Redesigning a minibinder against Lawsonella tRNA adenosine deaminase

The target, tRNA adenosine deaminase from Lawsonella: MAKNYPQNNRLQNDYEDLRNVRPTGANPPENTTAAPSYGLAVARPDNIWRVTRLSADAFDNYRLFEDAVRSIRAEGVNFGILNRACEYFIIVRPGPNGTKLFVSDLDAALDDDFVIDALEDRGYETEIDEDWEGSWGIGDFNILEDLGLVESVLSVIVDDDESWADDQIMEIAETLGFDEELEQAVEI

The starting binder, 67 residues long: SVEDLSEEEREALLEEMRETMEEMREMFAEFFKNLANATAEEMEEMREAFYRFKQIRKLYYRIKRSR

Folding the sequences together gives this model.
Amino acid sequence: MAKNYPQNNRLQNDYEDLRNVRPTGANPPENTTAAPSYGLAVARPDNIWRVTRLSADAFDNYRLFEDAVRSIRAEGVNFGILNRACEYFIIVRPGPNGTKLFVSDLDAALDDDFVIDALEDRGYETEIDEDWEGSWGIGDFNILEDLGLVESVLSVIVDDDESWADDQIMEIAETLGFDEELEQAVEI
Amino acid sequence: SVEDLSEEEREALLEEMRETMEEMREMFAEFFKNLANATAEEMEEMREAFYRFKQIRKLYYRIKRSR
């Protein structure tokens, strides 16, 4: 029994459907508040969460972001979250034994210089086989485990193909208890 | 299949996909500027478009890695 296997045809059809989607070319409405990229410093001084939105200059590159997060000298918990245009996120956590790093989308390692520099600094392999079947995240999956974010939970959050990076960051915040602080920090 | 493409066909497809992804990024950026005014139907359409964007992005990098 010979069958056409439509795997490539389905992907090509999906691609063709998306080629018919046109960007809105008209002037944007003046009442928009969307902020698709943002960098955050997250700390928990005295067991009270604090989320601070960083200026765009603080995440021009990995070294600047790592330095900005490190310079926020809160005792205990201190890490940064970078949201890249709602497509993926990066967590950077400086510490006494080096900086832990998590990137929610390993494909960013092919084109995003911030991610490339971060992964190289941490010594992560960025080449994977075309048939890769593991999690789409890369880095230290235990980056926030001591705070209550179990590695398997982080993996499930980032492997959800239907969620924006904003949604994934919020789910992390809800799991750890800083969702209200996050909401206030990303609102303008 | 990806392996059935000539090198020229592969490069042309990757370039076209890159252009499409950039157009979709512009569409998402415009949507986020208008988020407060979005209807429920527009929200569903953008979520479906984002799902398709992620699938195109995965296919793009699968093809790019196959060299």
């Amino acid at each position: 029994m010979a069958k056409n296997y439509p795997q490539n045809n389905r992907l090509q059809n999906d691609y063709e459907d998306l080629r018919n989607v046109r960007p809105t070319g008209a002037n944007p409405p003046e009442n928009t508040t969307a902020a698709p990229s943002y960098g955050l410093a997250v700390a928990r001084p005295d067991n009270i969460w604090r989320v601070t939105r960083l200026s765009a200059d603080a995440f021009d590159n990995y070294r600047l972001f790592e330095d900005a997060v490190r310079s926020i000298r809160a005792e205990g918990v201190n890490f940064g979250i970078l949201n890249r245009a709602c497509e993926y996120f990066i967590i950077v956590r400086p510490g006494p034994n080096g900086t832990k790093l998590f990137v929610s989308d390993l494909d960013a390692a092919l084109d995003d210089d911030f991610v490339i520099d971060a992964l190289e600094d941490r010594g992560y392999e960025t080449e994977i086989d075309e048939d890769w079947e593991g999690s789409w995240g890369i880095g230290d999956f235990n980056i926030l485990e001591d705070l209550g974010l179990v590695e398997s939970v982080l993996s499930v959050i980032v492997d959800d193909d239907e969620s924006w990076a904003d949604d994934q960051i919020m789910e992390i915040a809800e799991t750890l208890g800083f969702d209200e602080e996050l909401e206030q920090a990303v609102e303008i | 299949s990806v392996e059935d493409l000539s090198e020229e066909e592969r490069e042309a497809l990757l370039e076209e996909m890159r252009e499409t992804m950039e157009e979709m990024r512009e569409m998402f950026a415009e949507f986020f500027k208008n988020l407060a005014n979005a209807t429920a139907e527009e929200m569903e359409e953008m979520r479906e478009a984002f799902y398709r964007f992620k699938q195109i992005r995965k296919l793009y990098y699968r093809i790019k890695r196959s060299r």

The binder's two helices lie across a largely acidic site. It includes a target helix bearing Y15, L18 and R19, a proline-rich loop from P23 to P36, and a patch around C86, E87 and W164. Carboxylates cluster at D105 to D111 and D160 to D167.

Nothing here has been measured: all structures and effects on binding are a model's predictions. Mutations are always in the binder, and each mutant is compared with the parent sequence, the best design so far.

1. Q: What does F32H do in the first helix? A: It scores below the parent sequence. Histidine still rests against target C86 and W164, as phenylalanine does, so no partner is lost. The smaller, more polar ring probably suits this greasy patch less well.

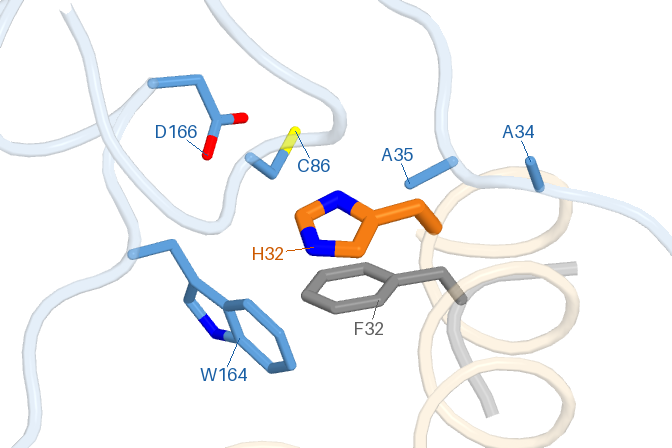
F32H near target C86 and W164, with the old side chain gray, the new one orange and target residues blue. In every panel, a dashed line is a polar contact in that particular model; only those that persist from model to model count as bonds in the text.

2. Q: How do E16W, M17Y, M24F and F50L fare together? A: The calculation disfavors them. The binder shifts, W16 trades a salt bridge with target R19 for packing on R22, and Y17 only grazes target Y15. F24 reaches target P23, while L50 stays on target W164. Looser packing around that target tyrosine may contribute, but no mutation is isolated.

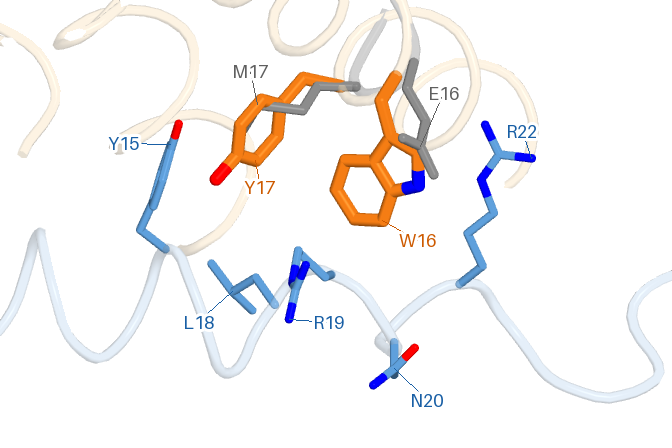
E16W and M17Y near target Y15, R19 and R22, with the old binder overlaid on the new pose.

3. Q: What about E23M with R25E? A: This mutant scores far below the parent sequence, and the model cannot place it reliably. E23 has no lasting contact to lose, whereas R25 pairs with target E87. Putting an acid opposite that acid is the likelier problem.

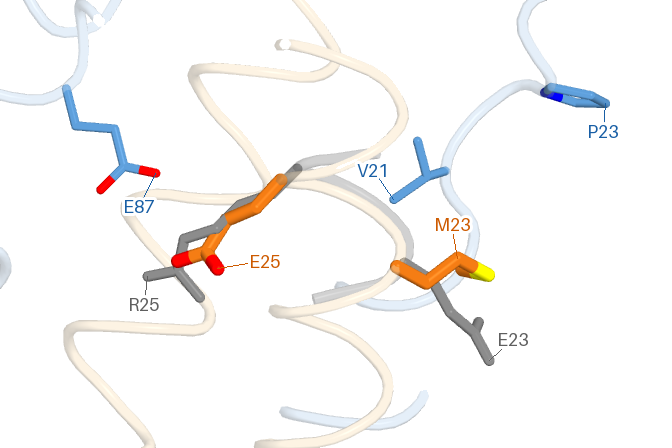
R25E and E23M with target V21, P23 and E87.

4. Q: What happens with E23D, F32L, Q55L and K58Y? A: They are strongly disfavored, leaving the binding position uncertain. In the parent sequence, F32 covers target C86 and W164, K58 lies on target W136, and the other two contribute little contact. Losing the F32 ring is one plausible cause.

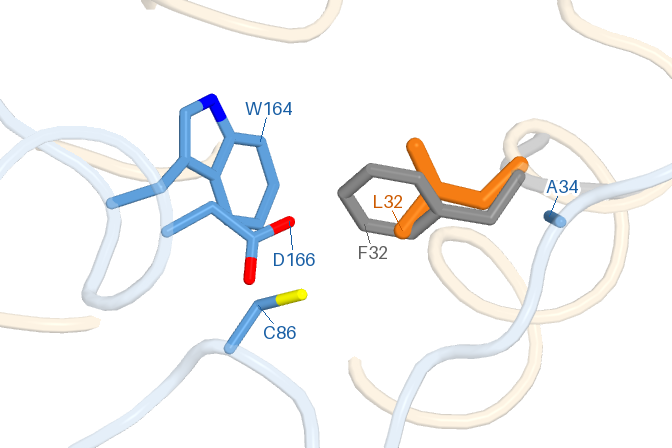
F32L near target C86 and W164, overlaid on the earlier design's pose.

5. Q: How does the second helix take R52Y and K58I? A: The mutant falls far below the parent sequence, with no dependable placement. The original side chains lean on target L18 and W136, respectively. Both mutations remove positive charge facing an acidic target, which may matter, though their effects cannot be separated.

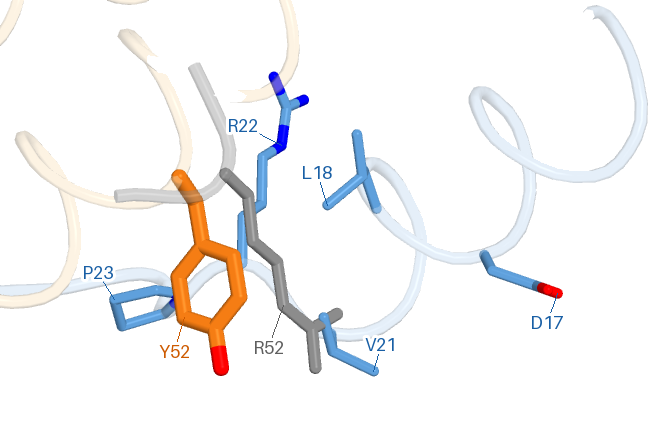
R52Y near target D17, L18 and V21.

6. Q: Where do E16Q, F31Y, L35K and K58L lead? A: The calculation favors them, and this mutant becomes the parent sequence. Q16 gives up the salt bridge to target R19 but makes a backbone hydrogen bond with target Y15. Previously without steady partners, position 31 now packs on target W164, and position 35 pairs with target D166 and D167. L58 leaves target W136, so that lysine contact is not indispensable. The credit belongs to the set.

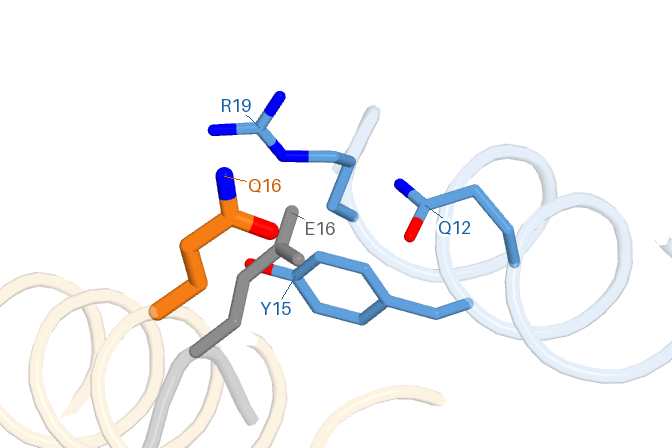
E16Q with target Q12, Y15 and R19.

7. Q: Do E45D and I56W change the picture? A: They score level with the parent sequence and are not kept. The shorter D45 loses touch with target P23. W56 retains target Y15 and L18 and adds R19, but binder Q16 and T20 lose their hydrogen bonds with Y15. Gains and losses may cancel.

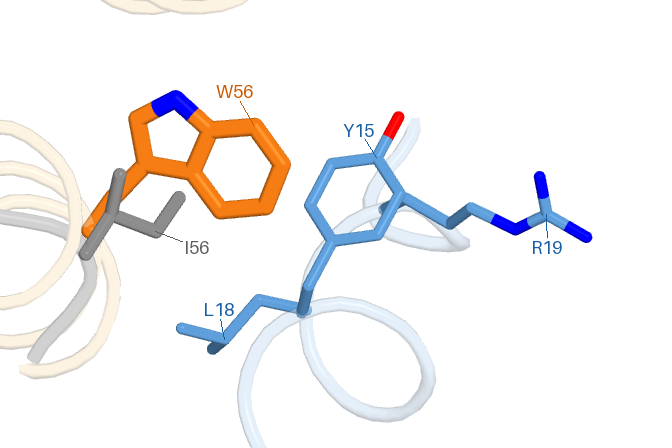
I56W with target Y15, L18 and R19.

8. Q: What comes of Q16E, T20V, F32R and Y61F? A: The calculation strongly disfavors this mutant. E16 regains target R19, but hydrogen bonds to target Y15 disappear at positions 16 and 20, and F61 lacks the hydroxyl to bond with target D111. R32 pairs with target D166 as binder K35 loses it, and no longer packs on target A35 and P36. Any of these losses could contribute.

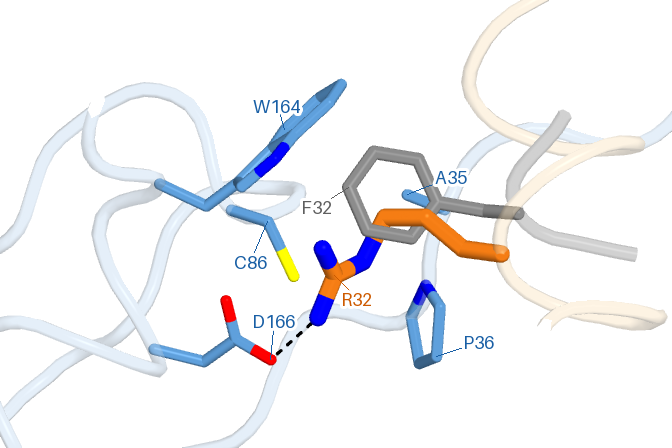
F32R with target A35, P36, C86, W164 and D166.

9. Q: What is the effect of E26L with K64V? A: The calculation is indifferent, so the parent sequence stands. Position 26 only brushes the target loop, at T32 before and T33 after, and V64 loses a marginal contact with target D111. Both seem peripheral.

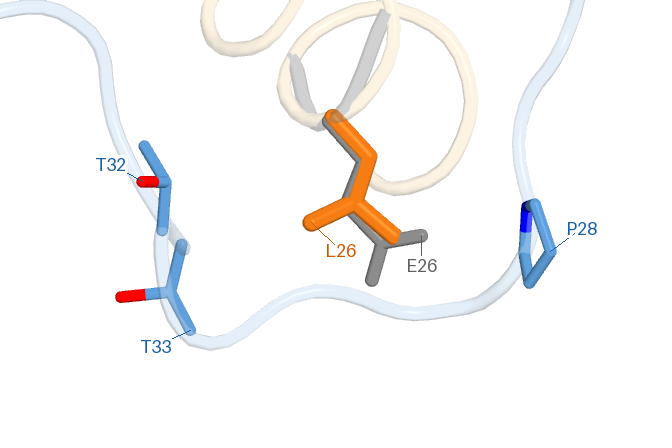
E26L near target P28, T32 and T33.

10. Q: How does Y61H fare on its own? A: It scores above the parent sequence and is carried forward. Tyrosine packs on target L110 and hydrogen-bonds to D111. Histidine keeps L110 while packing against and hydrogen-bonding to target D107. A compact ring that can donate hydrogen bonds seems well matched to this acidic helix.

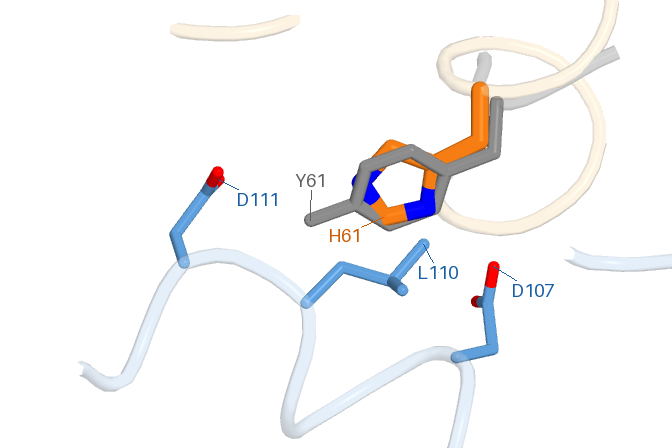
Y61H with target D107, L110 and D111.

11. Q: What about E26L, F28K, M46K and S66L together? A: The mutant is heavily disfavored, and no convincing complex emerges. In the parent sequence, E26, F28 and M46 lie on target P29, W164 and P23, respectively, while S66 is free. E26L was tolerated earlier, so suspicion falls on the lysines replacing hydrophobic side chains.

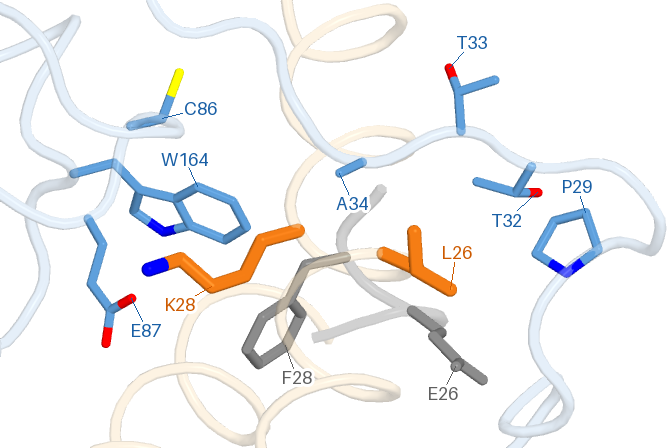
E26L and F28K near target P29, T32, C86 and W164.

12. Q: What does K35H do at the end of the first helix? A: It scores far below the parent sequence. Lysine forms salt bridges with target D166 and D167, while histidine merely grazes target I188. Binder R47 switches from target E162 to D167, evidently without compensating. Shorter and mostly neutral, histidine probably lacks the reach and charge this spot calls for.

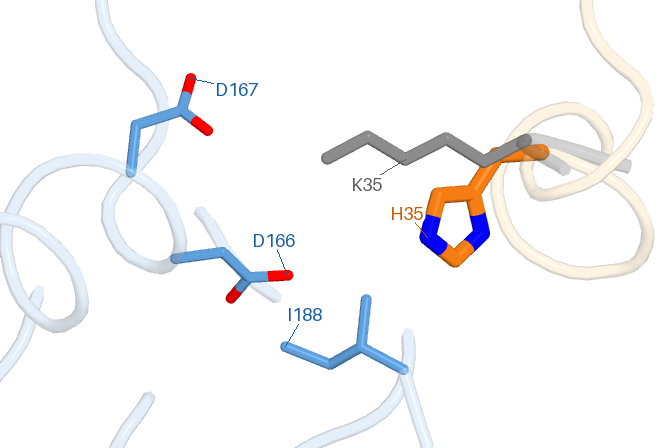
K35H with target D166, D167 and I188.

13. Q: What follows from I63V? A: The result is essentially a tie, and isoleucine stays. Trimming one carbon removes the contact with target L11, which appears to count for little.

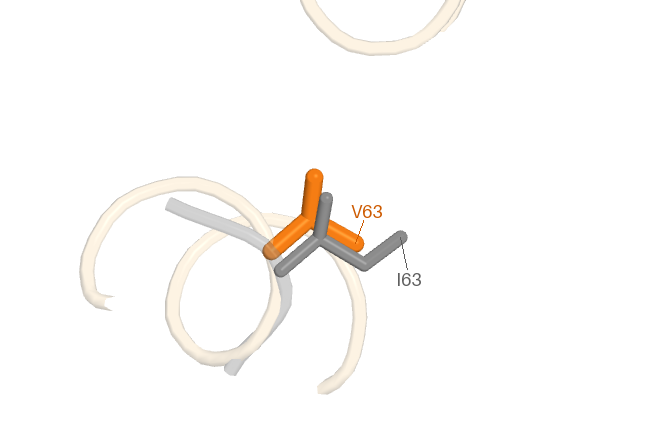
I63V, with the old binder overlaid on the new pose and no target residue close enough to draw.

14. Q: How does Y51W compare? A: It is neither favored nor disfavored, and is not adopted. Either ring lies against target D161 and E162. Extra aromatic surface seems to offer these acids nothing new.

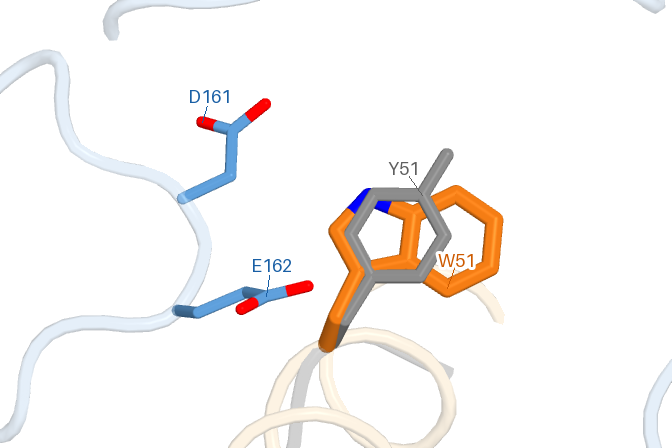
Y51W with target D161 and E162.

15. Q: And E26R with Y51R? A: This pair is favored by the calculation and joins the parent sequence. R51 keeps the packing on target D161 and E162 and adds a salt bridge to E162. R26 leaves target P29 and only skims E30 and T32. The salt bridge is a tempting explanation, but both mutations make the binder more positive, and neither is tested alone.

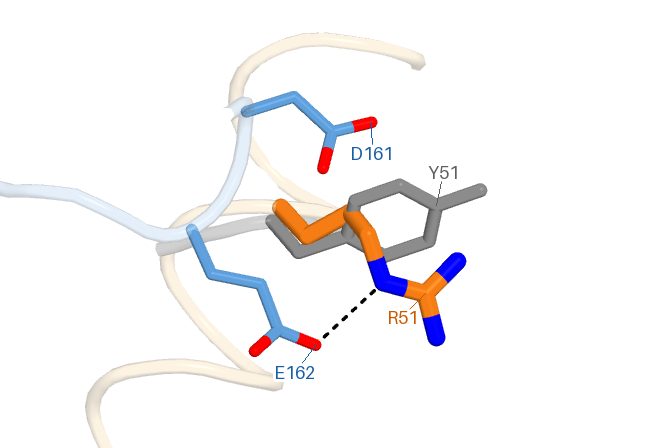
Y51R with target D161 and E162.

16. Q: What does A40E do early in the second helix? A: It scores about the same as the parent sequence, which is retained. Neither side chain has a steady target partner, so the added charge is probably too remote to matter.

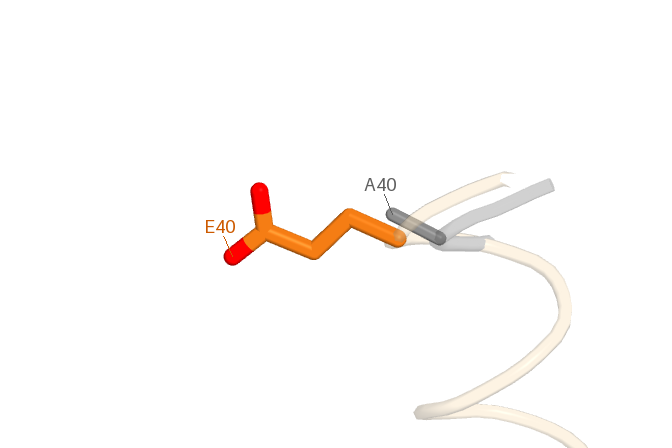
A40E, with no target residue close enough to draw.

17. Q: What about R65L, near the binder's C-terminus? A: The calculation shows no real preference, and arginine remains. Its hydrogen bond to the backbone of target I128 disappears, while binder R62 gains one to the backbone of target W132, perhaps making up the difference.

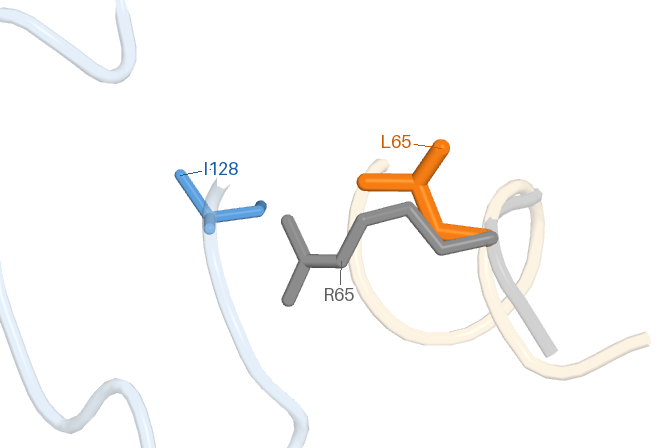
R65L with target I128.

18. Q: How do S6T and K33A fare? A: They come out even with the parent sequence and are left out. Position 6 has no steady contact either way. A33 gives up lysine's packing and hydrogen bond with target T32, suggesting that these are dispensable.

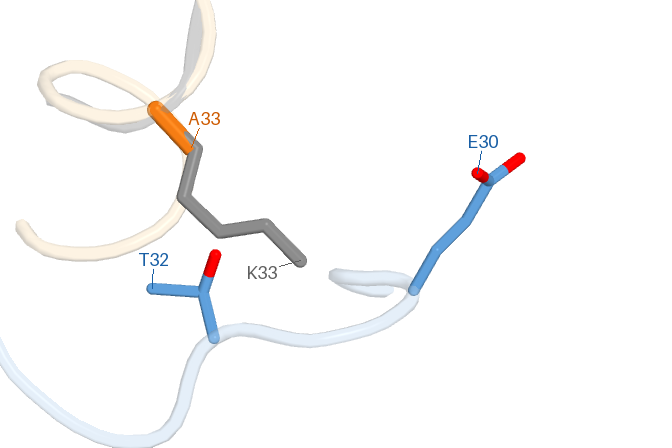
K33A with target E30 and T32.

The best design is mutant 15, which carries E16Q, E26R, F31Y, L35K, Y51R, K58L and Y61H. It scores far above the starting binder, and its interface is predicted with confidence.

Its sequence: SVEDLSEEEREALLEQMRETMEEMRRMFAEYFKNKANATAEEMEEMREAFRRFKQIRLLYHRIKRSR

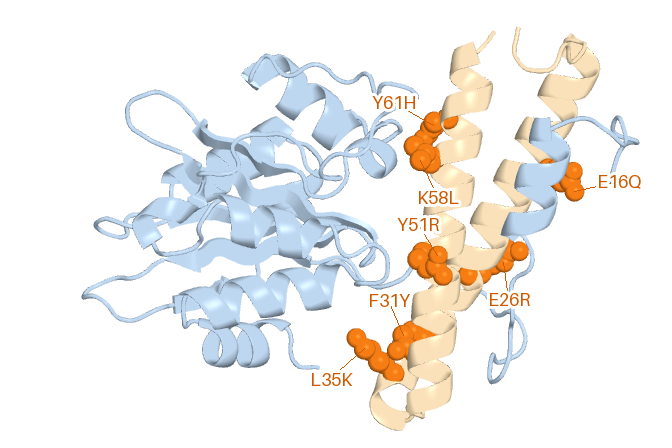
The final complex, with the target pale blue, the binder pale orange and side chains that differ from the start as orange spheres.

What does this target want? The predictions favor a hydrophobic center surrounded by positive charges and hydrogen-bond donors. Binder F28, Y31, F32 and F50 gather on target W164, with the clearest evidence for keeping phenylalanine at 32. Binder L13, M17 and I56 pack around target Y15, while Q16 and T20 hydrogen-bond to it.

Facing the acids, the predictions favor long, basic side chains: K35 for target D166 and D167, R51 and R47 for E162, R25 for E87, and R57 for E87, D105 and D107. Of these, only K35 is tested by a single mutation. At position 61, histidine is preferred to tyrosine, and in the final model it hydrogen-bonds to target D107 and D111.

The calculations argue against removing the charge at 35 and, less directly, against an acid at 25 or charged replacements for F28, F32 and M46. Larger rings at 51 and 56 bring no predicted gain in the mutants tried, while positions 6, 33, 40 and 63 to 65 tolerate the changes made there.